Scientist: The target is a SnoaL-like domain-containing protein from Actinomycetes, possibly just one domain of it: MTQASHKPDETAVSAALFAEIQQFYGRHMRAMDECRVEDWTGDFMHDAVFATNARPEPQHGRAEIAQNAEAAARQLQEKGILRRHCVTTLELQQATGLTLLAKTYALITKTVVGARSELEFVCTCEDVLVQHEGRWFIRHRQVYRDDLPKV

The starting minibinder has 65 residues: DDDDDDDDDDDRIRDLAARAIWNYMRYQRYREGARQGLLSPRGYRKMARHARSYRYYAALLRRLQ

Here is the predicted structure of the unmutated complex.
């Protein structure tokens, strides 16, 4: 058996699956932007790993991810900062029928009422998505901020 | 043969596939860094580790199929 069935393959993704994952990311990021951290966290597997080149160590498990997201949401609210995670440029590759690789850009804007909206960060995001009981979850997330070293 | 519990098999397949894909993607990130001349000796060691982990999880996944 070749390694091809365990390597993502863009040509296996249907238009219907692509639209489904677009809807997933729309709901997922709107939850974060509206500070609905419980909803956003619920999209992660219980044992998910969330890594970024902006942190020295990955976050392990839904509980740690939620704690950090709650802390981040509080800081934004205290500073009166509105963020929008404009997720775009979705590319899907299917590894198995239950597992996808999803690559996106995230254009993260910052707005304080009374000031001009700014592009705060440009990121790439590489998610391993898994399907469980008909619902998609994030099993691994790797975010790369473009303004920081990636290796 | 005696895999009468599809939920356990599906869970293991999902887990192994997710681990394989993640290590594959991490390996590719470091390989791209190497092609751009950005990789330190430590970066090369990380690249090798991800390649080994990918092969390990991919091999386990093959045994379930």
């Amino acid at each position: 058996m070749t390694q091809a069935s365990h390597k993502p393959d863009e040509t296996a993704v249907s238009a219907a699956l692509f639209a489904e994952i677009q809807q997933f990311y729309g709901r997922h990021m709107r939850a974060m932007d509206e500070c609905r951290v419980e909803d956003w966290t619920g999209d992660f597997m219980h044992d998910a790993v969330f890594a970024t080149n902006a942190r020295p160590e990955p976050q392990h498990g839904r509980a740690e991810i939620a704690q950090n997201a709650e802390a981040a949401a509080r800081q934004l609210q205290e500073k009166g900062i509105l963020r929008r995670h404009c997720v775009t440029t979705l590319e899907l590759q299917q590894a198995t029928g239950l597992t996808l690789l999803a690559k996106t850009y995230a254009l993260i804007t910052k707005t304080v009422v009374g000031a001009r909206s700014e592009l705060e960060f440009v990121c790439t995001c590489e998610d391993v998505l898994v399907q469980h009981e008909g619902r998609w979850f994030i099993r691994h997330r790797q975010v790369y901020r473009d303004d920081l070293p990636k290796v | 043969d005696d895999d009468d519990d599809d939920d356990d098999d599906d869970d293991r397949i999902r887990d192994l596939a997710a681990r394989a894909i993640w290590n594959y993607m991490r390996y590719q990130r470091y390989r791209e860094g190497a092609r751009q001349g950005l990789l330190s000796p430590r970066g090369y060691r990380k690249m090798a580790r991800h390649a080994r982990s990918y092969r390990y999880y991919a091999a386990l996944l093959r045994r379930l199929q």

Where does it sit?

Colleague: Its first helix lies across the target's strands and neighboring loops. Every structure and binding outcome here comes from prediction, not measurement.

Scientist: What does the binder mutant p.Met25Asp/p.Tyr54His/p.Arg62Ser do?

Colleague: First-helix Met25 rests on target Leu101, while second-helix Tyr54 and Arg62 graze the target's N-terminus. The modelled interaction gets far weaker, with no reliable pose. Placing a charge against leucine may contribute.

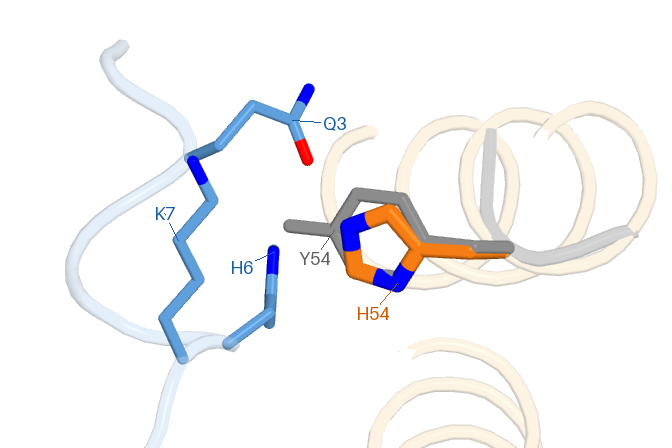
p.Tyr54His overlaid on the parent pose near target Gln3, His6 and Lys7, with the old side chain gray, the new orange and target residues blue. The close-ups each come from a single predicted structure, whose polar contacts are dashed; some don't hold up in repeat predictions, and the text doesn't count them.

Scientist: And p.Arg29Ala/p.Leu39Phe/p.Ala58Leu?

Colleague: First-helix Arg29 pairs with target Glu126 and touches Tyr144, loop Leu39 meets target Val151, and second-helix Ala58 brushes target His6. This is computed to be highly unfavorable. No dependable complex emerges, perhaps partly because alanine lacks arginine's reach.

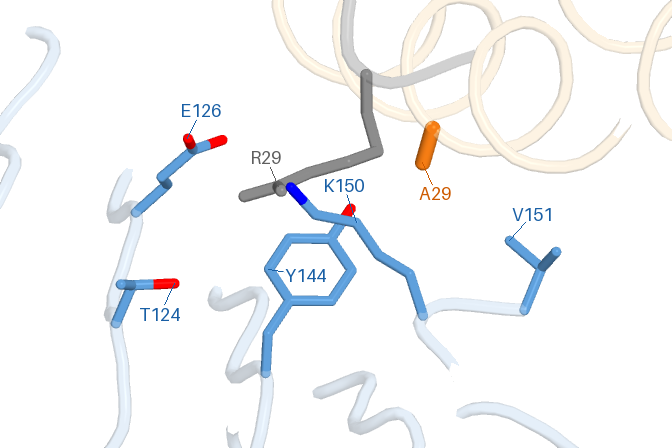
p.Arg29Ala near target Glu126, Tyr144 and Val151.

Scientist: What about p.Ala17Ile/p.Tyr30Met/p.Tyr54Val?

Colleague: First-helix Ala17 and Tyr30 touch target Thr99 and Val151 respectively; Tyr54 skims the target's N-terminus. The modelled interaction weakens sharply, leaving the binder's placement too uncertain to show why.

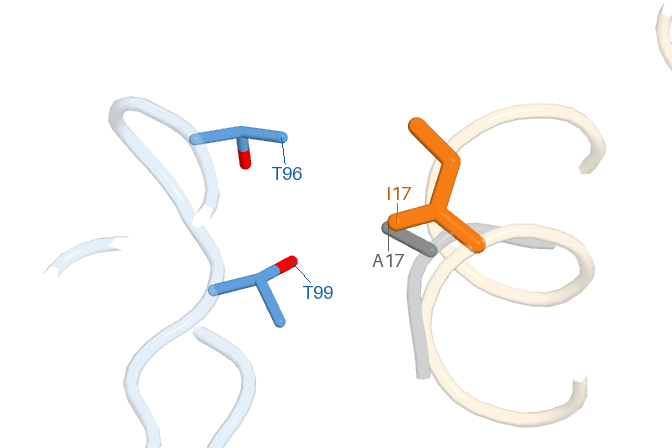
p.Ala17Ile near target Thr96 and Thr99.

Scientist: And p.Trp22Glu alone?

Colleague: First-helix Trp22 lies against target His140. Replacing it is computed to be very unfavorable, and no convincing pose remains. The strands probably need a broad ring, which small, charged glutamate cannot supply.

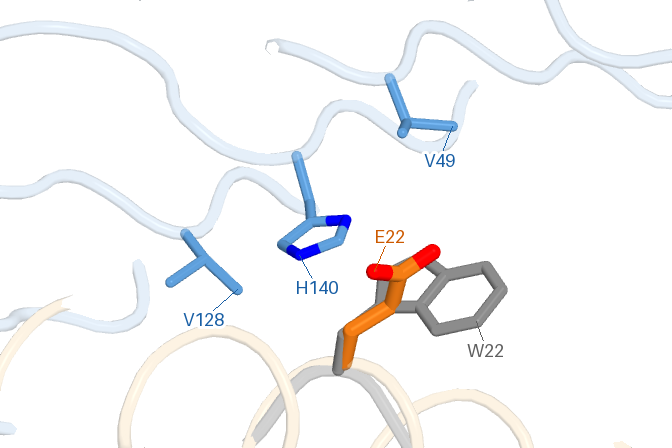
p.Trp22Glu overlaid on the parent pose near target Val49, Val128 and His140.

Scientist: How does p.Arg14Lys/p.Ala18Met/p.Arg26Met fare?

Colleague: Along the first helix, Arg14 hydrogen-bonds to target Gln131 and His132, Ala18 touches target Arg139, and Arg26 bonds to target Gln142 and Tyr144. The modelled interaction gets much weaker, without a trustworthy pose. Crowding at position 18 is one possibility.

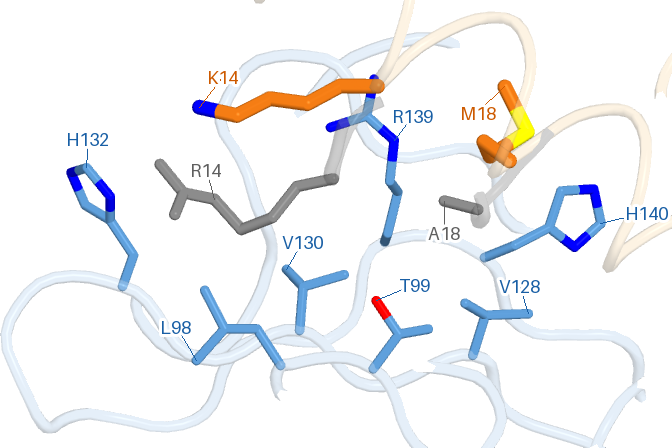
p.Arg14Lys/p.Ala18Met near target Leu98, His132 and Arg139.

Scientist: What of p.Tyr30Trp?

Colleague: Tyr30 leans on target Val151. The modelled interaction is essentially unchanged. Tryptophan keeps that contact, suggesting either ring serves, but the parent sequence retains tyrosine.

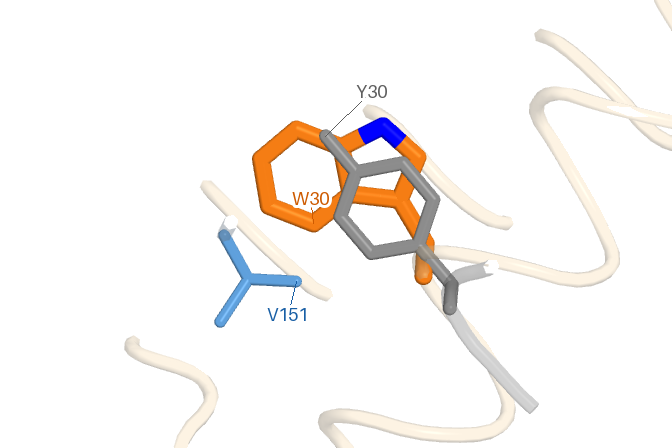
p.Tyr30Trp beside target Val151.

Scientist: And p.Asp15Thr?

Colleague: First-helix Asp15 forms a salt bridge with target Arg139, though near the target's like-charged Asp47. The mutation is computed to be unfavorable. Threonine hardly reaches Arg139, so the bridge apparently outweighs the repulsion.

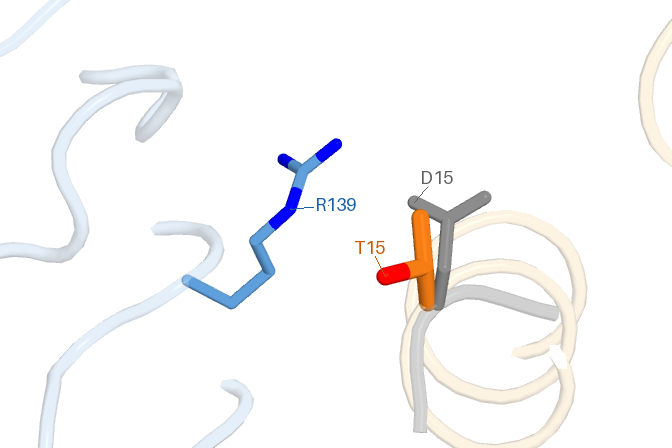
p.Asp15Thr beside target Arg139.

Scientist: What happens with p.Arg14Lys/p.Ala17His/p.Arg19Lys?

Colleague: Arg14 rests on target Leu98 and His132, Ala17 meets target Thr99, and first-helix Arg19 sits near target Arg139. The modelled interaction gets weaker. Lys14 keeps the hydrogen bonds but loses packing against His132, His17 touches target His6 and Thr96 instead, and Lys19 still faces a like charge. Altered packing may be responsible.

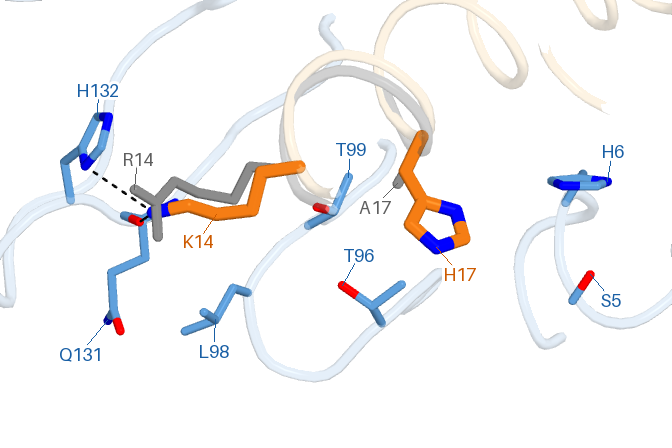
p.Arg14Lys/p.Ala17His near target His6, Thr96, Leu98 and His132.

Scientist: And p.Arg26Gln?

Colleague: Arg26 hydrogen-bonds to target Gln142 and Tyr144. The modelled interaction gets stronger, and this mutant becomes the parent sequence. Gln26 keeps the Gln142 bond, Trp22 gains target Ala51, and Arg29 trades its Glu126 bridge for a bond to target Lys150's backbone. A shorter, neutral side chain may let its neighbors settle.

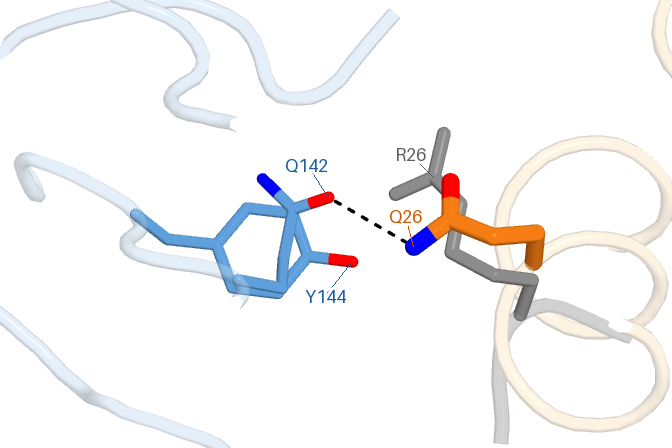
p.Arg26Gln near target Gln142 and Tyr144.

Scientist: How about p.Asp15Glu/p.Arg29Glu/p.Leu38Met?

Colleague: Asp15 pairs with target Arg139, Arg29 contacts target Tyr144 and Lys150, and loop Leu38 grazes target Val151. The combination is computed to be strongly unfavorable, with no credible placement. Target Glu126 might repel the new Glu29.

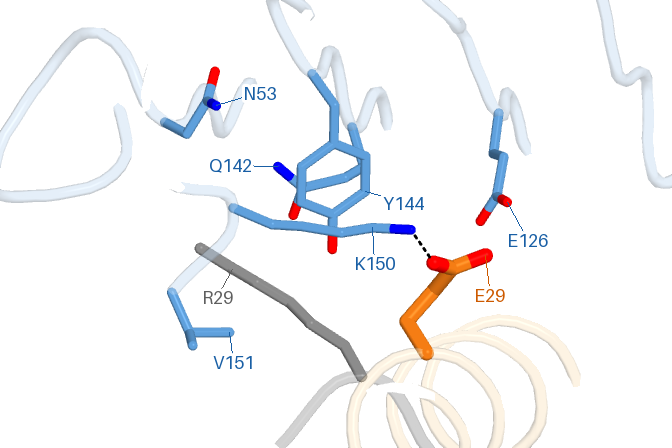
p.Arg29Glu near target Glu126, Tyr144 and Lys150.

Scientist: And p.Asp11Glu/p.Met25Ile/p.Arg29Glu?

Colleague: First-helix Asp11 brushes target His132, Met25 touches target Leu101 and Glu126, and Arg29 meets target Tyr144 and Lys150. The modelled interaction is far weaker, its geometry unresolved. The recurring charge reversal is suspect, though never isolated.

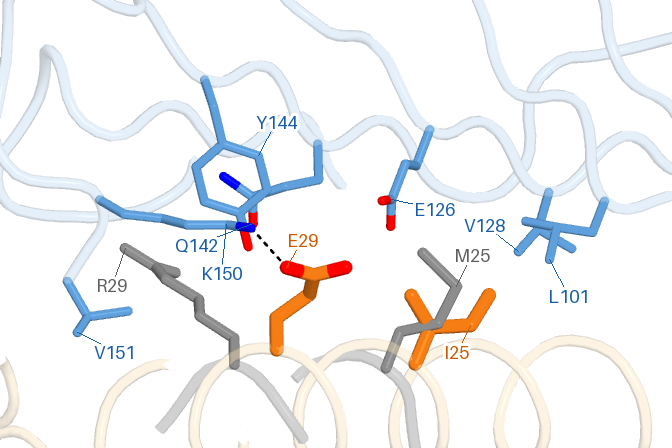
p.Met25Ile/p.Arg29Glu near target Leu101, Glu126 and Tyr144.

Scientist: What does p.Asp10Ile/p.Ala18Gln/p.Tyr30Met do?

Colleague: First-helix Asp10 skims target Leu98, while Ala18 and Tyr30 meet target Arg139 and Val151. It is computed to be very unfavorable, yielding no reliable complex. Enlarging Ala18 or losing Tyr30's ring could each matter.

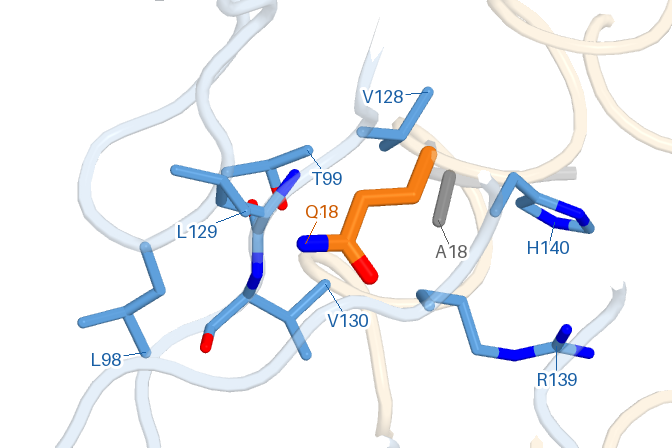
p.Ala18Gln overlaid on the parent pose near target Val128, Val130 and Arg139.

Scientist: And p.Asp11Glu/p.Arg14Ala/p.Arg42Lys?

Colleague: Asp11 scarcely reaches target His132, Arg14 bonds to target Gln131 and His132, and second-helix Arg42 pairs with target Glu57. The modelled interaction strengthens, making this the parent sequence. Glu11 hydrogen-bonds to target His132 and the Glu133 backbone. Ala14 touches target Leu98 and bonds through its backbone to Thr99. Lys42 keeps the bridge, joined by binder Lys46, and Arg19 pairs with target Asp47. Plausibly, shrinking residue 14 lets the longer glutamate take over His132, but no mutation earns credit alone.

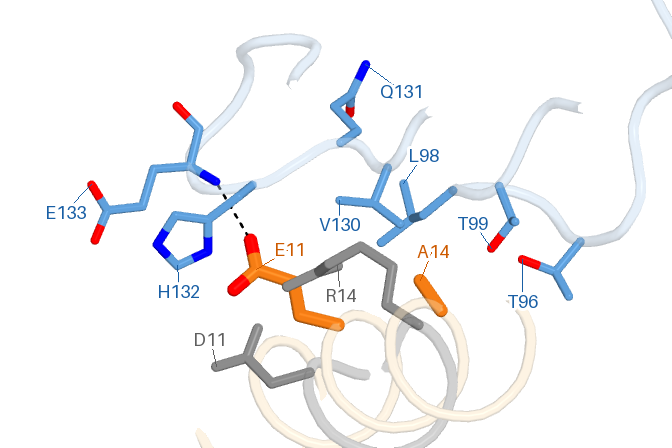
p.Asp11Glu/p.Arg14Ala near target Leu98, Thr99, His132 and Glu133.

Scientist: What about p.Leu38Arg?

Colleague: Leu38 lightly touches target Val151. The modelled interaction holds steady, and the mutation is not kept. Arginine only brushes target Pro149 and Val151, suggesting a peripheral position.

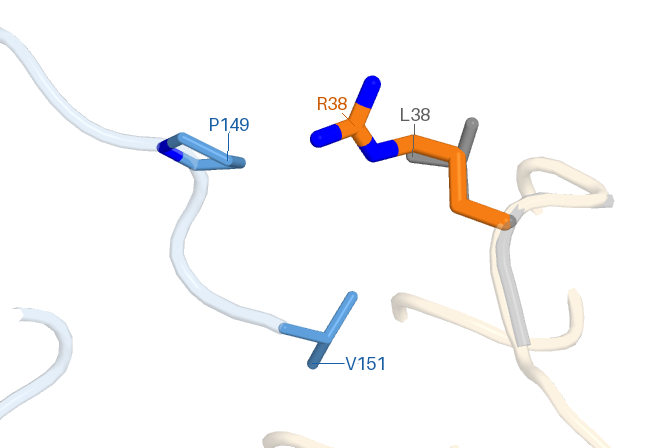
p.Leu38Arg near target Pro149 and Val151.

Scientist: And p.Ala14Val/p.Ala18Ser/p.Lys42Tyr?

Colleague: The alanines sit against target Leu98 and Arg139, and Lys42 pairs with target Glu57. This mutant is computed to be unfavorable. Val14 adds target Val130 but loses the Thr99 bond, Ser18 and Tyr42 hydrogen-bond to Arg139 and Glu57, and Glu11 loses its bond to target His132. The gains apparently cannot repay the lost bonds and charge pairing.

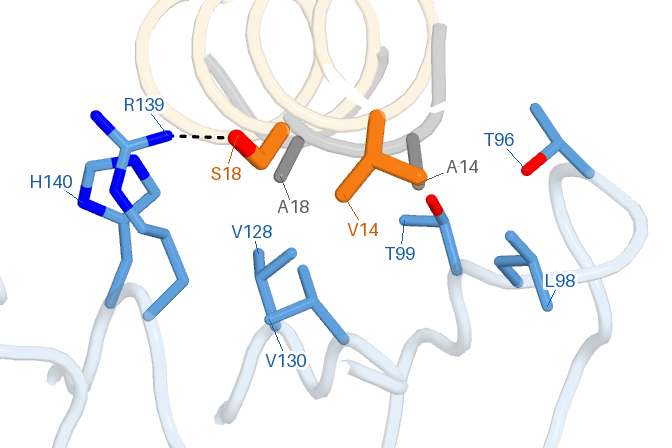
p.Ala14Val/p.Ala18Ser near target Leu98, Val130 and Arg139.

Scientist: How does p.Ala59Arg fare?

Colleague: Second-helix Ala59 has no lasting target contact. The change is computed to be neutral, and alanine stays. Arginine finds no partner either, which probably explains it.

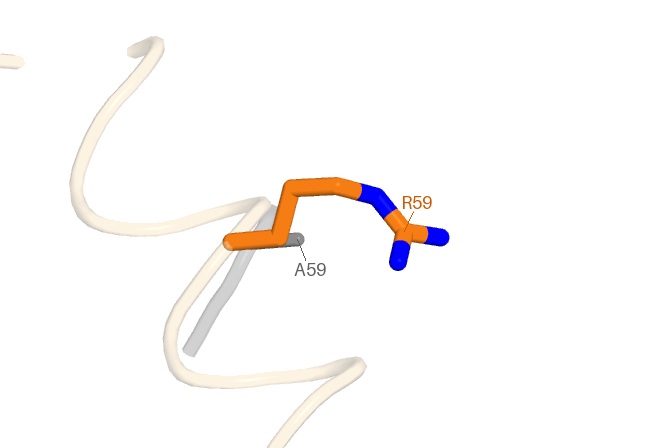
p.Ala59Arg, with no target residue close enough to draw.

Scientist: And p.Ile21Ala/p.Gln26Tyr/p.Leu39Ile?

Colleague: First-helix Ile21 rests on target Val128, Gln26 bonds to target Gln142, and Leu39 touches target Val151. The modelled interaction gets much weaker. Ala21 meets target Leu101 and Val128, and Tyr26 keeps the bond and adds target His140, but Ile39 disengages. The binder shifts, losing hydrogen bonds to target His132 and Thr99. Redistributed bulk may unseat the helix.

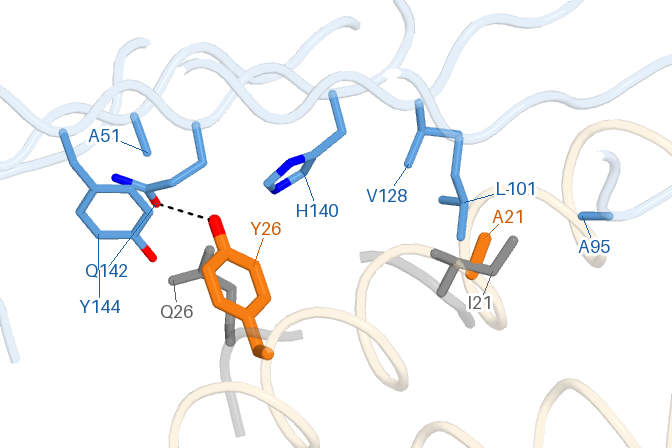
p.Ile21Ala/p.Gln26Tyr near target Leu101, Val128, His140 and Gln142.

Scientist: What of p.Asp10Ile alone?

Colleague: Asp10 grazes target Leu98. The modelled interaction stays about the same, so the parent sequence stands. Isoleucine nestles against Leu98, but that extra packing seems to add little.

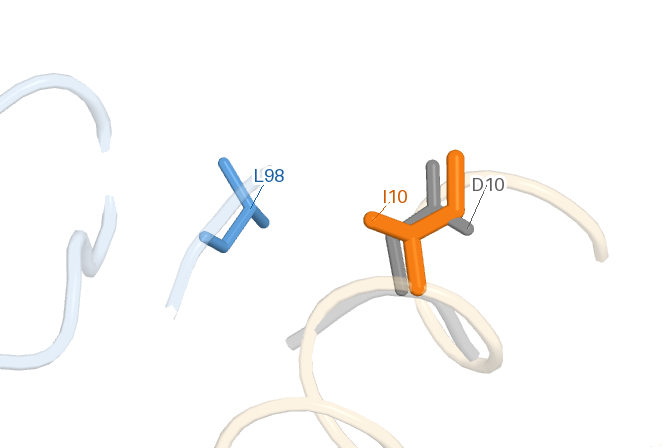
p.Asp10Ile beside target Leu98.

Scientist: Which design is best overall?

Colleague: It is p.Asp11Glu/p.Arg14Ala/p.Arg26Gln/p.Arg42Lys, with a confidently predicted interface and a modelled interaction far stronger than at the start: DDDDDDDDDDERIADLAARAIWNYMQYQRYREGARQGLLSPKGYRKMARHARSYRYYAALLRRLQ

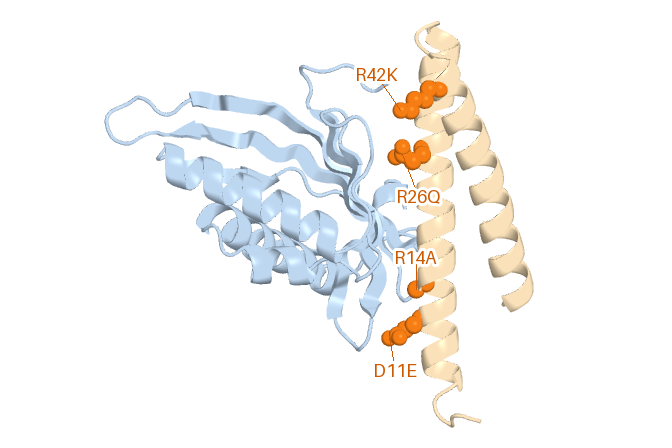
The final complex, target pale blue and binder pale orange, with side chains that differ from the start as orange spheres.

Scientist: So what does this target want?

Colleague: The predictions favor a helix presenting a large aromatic at 22 to the strands around target His140, an acid at 15 for target Arg139, and a neutral amide at 26 for target Gln142. Single mutations support those choices.

Less directly, combined mutations favor Glu11 reaching target His132, small residues at 14 and 18, hydrophobic Ile21 and Met25 over the strands, and Arg29 beside target Tyr144. An aromatic at 30 and Leu39 cover target Val151, while Lys42 and Lys46 pair with target Glu57. The predictions discourage losing the ring at 22 or the charge at 15 and, more tentatively, adding bulk at 18 or acids at 25 and 29.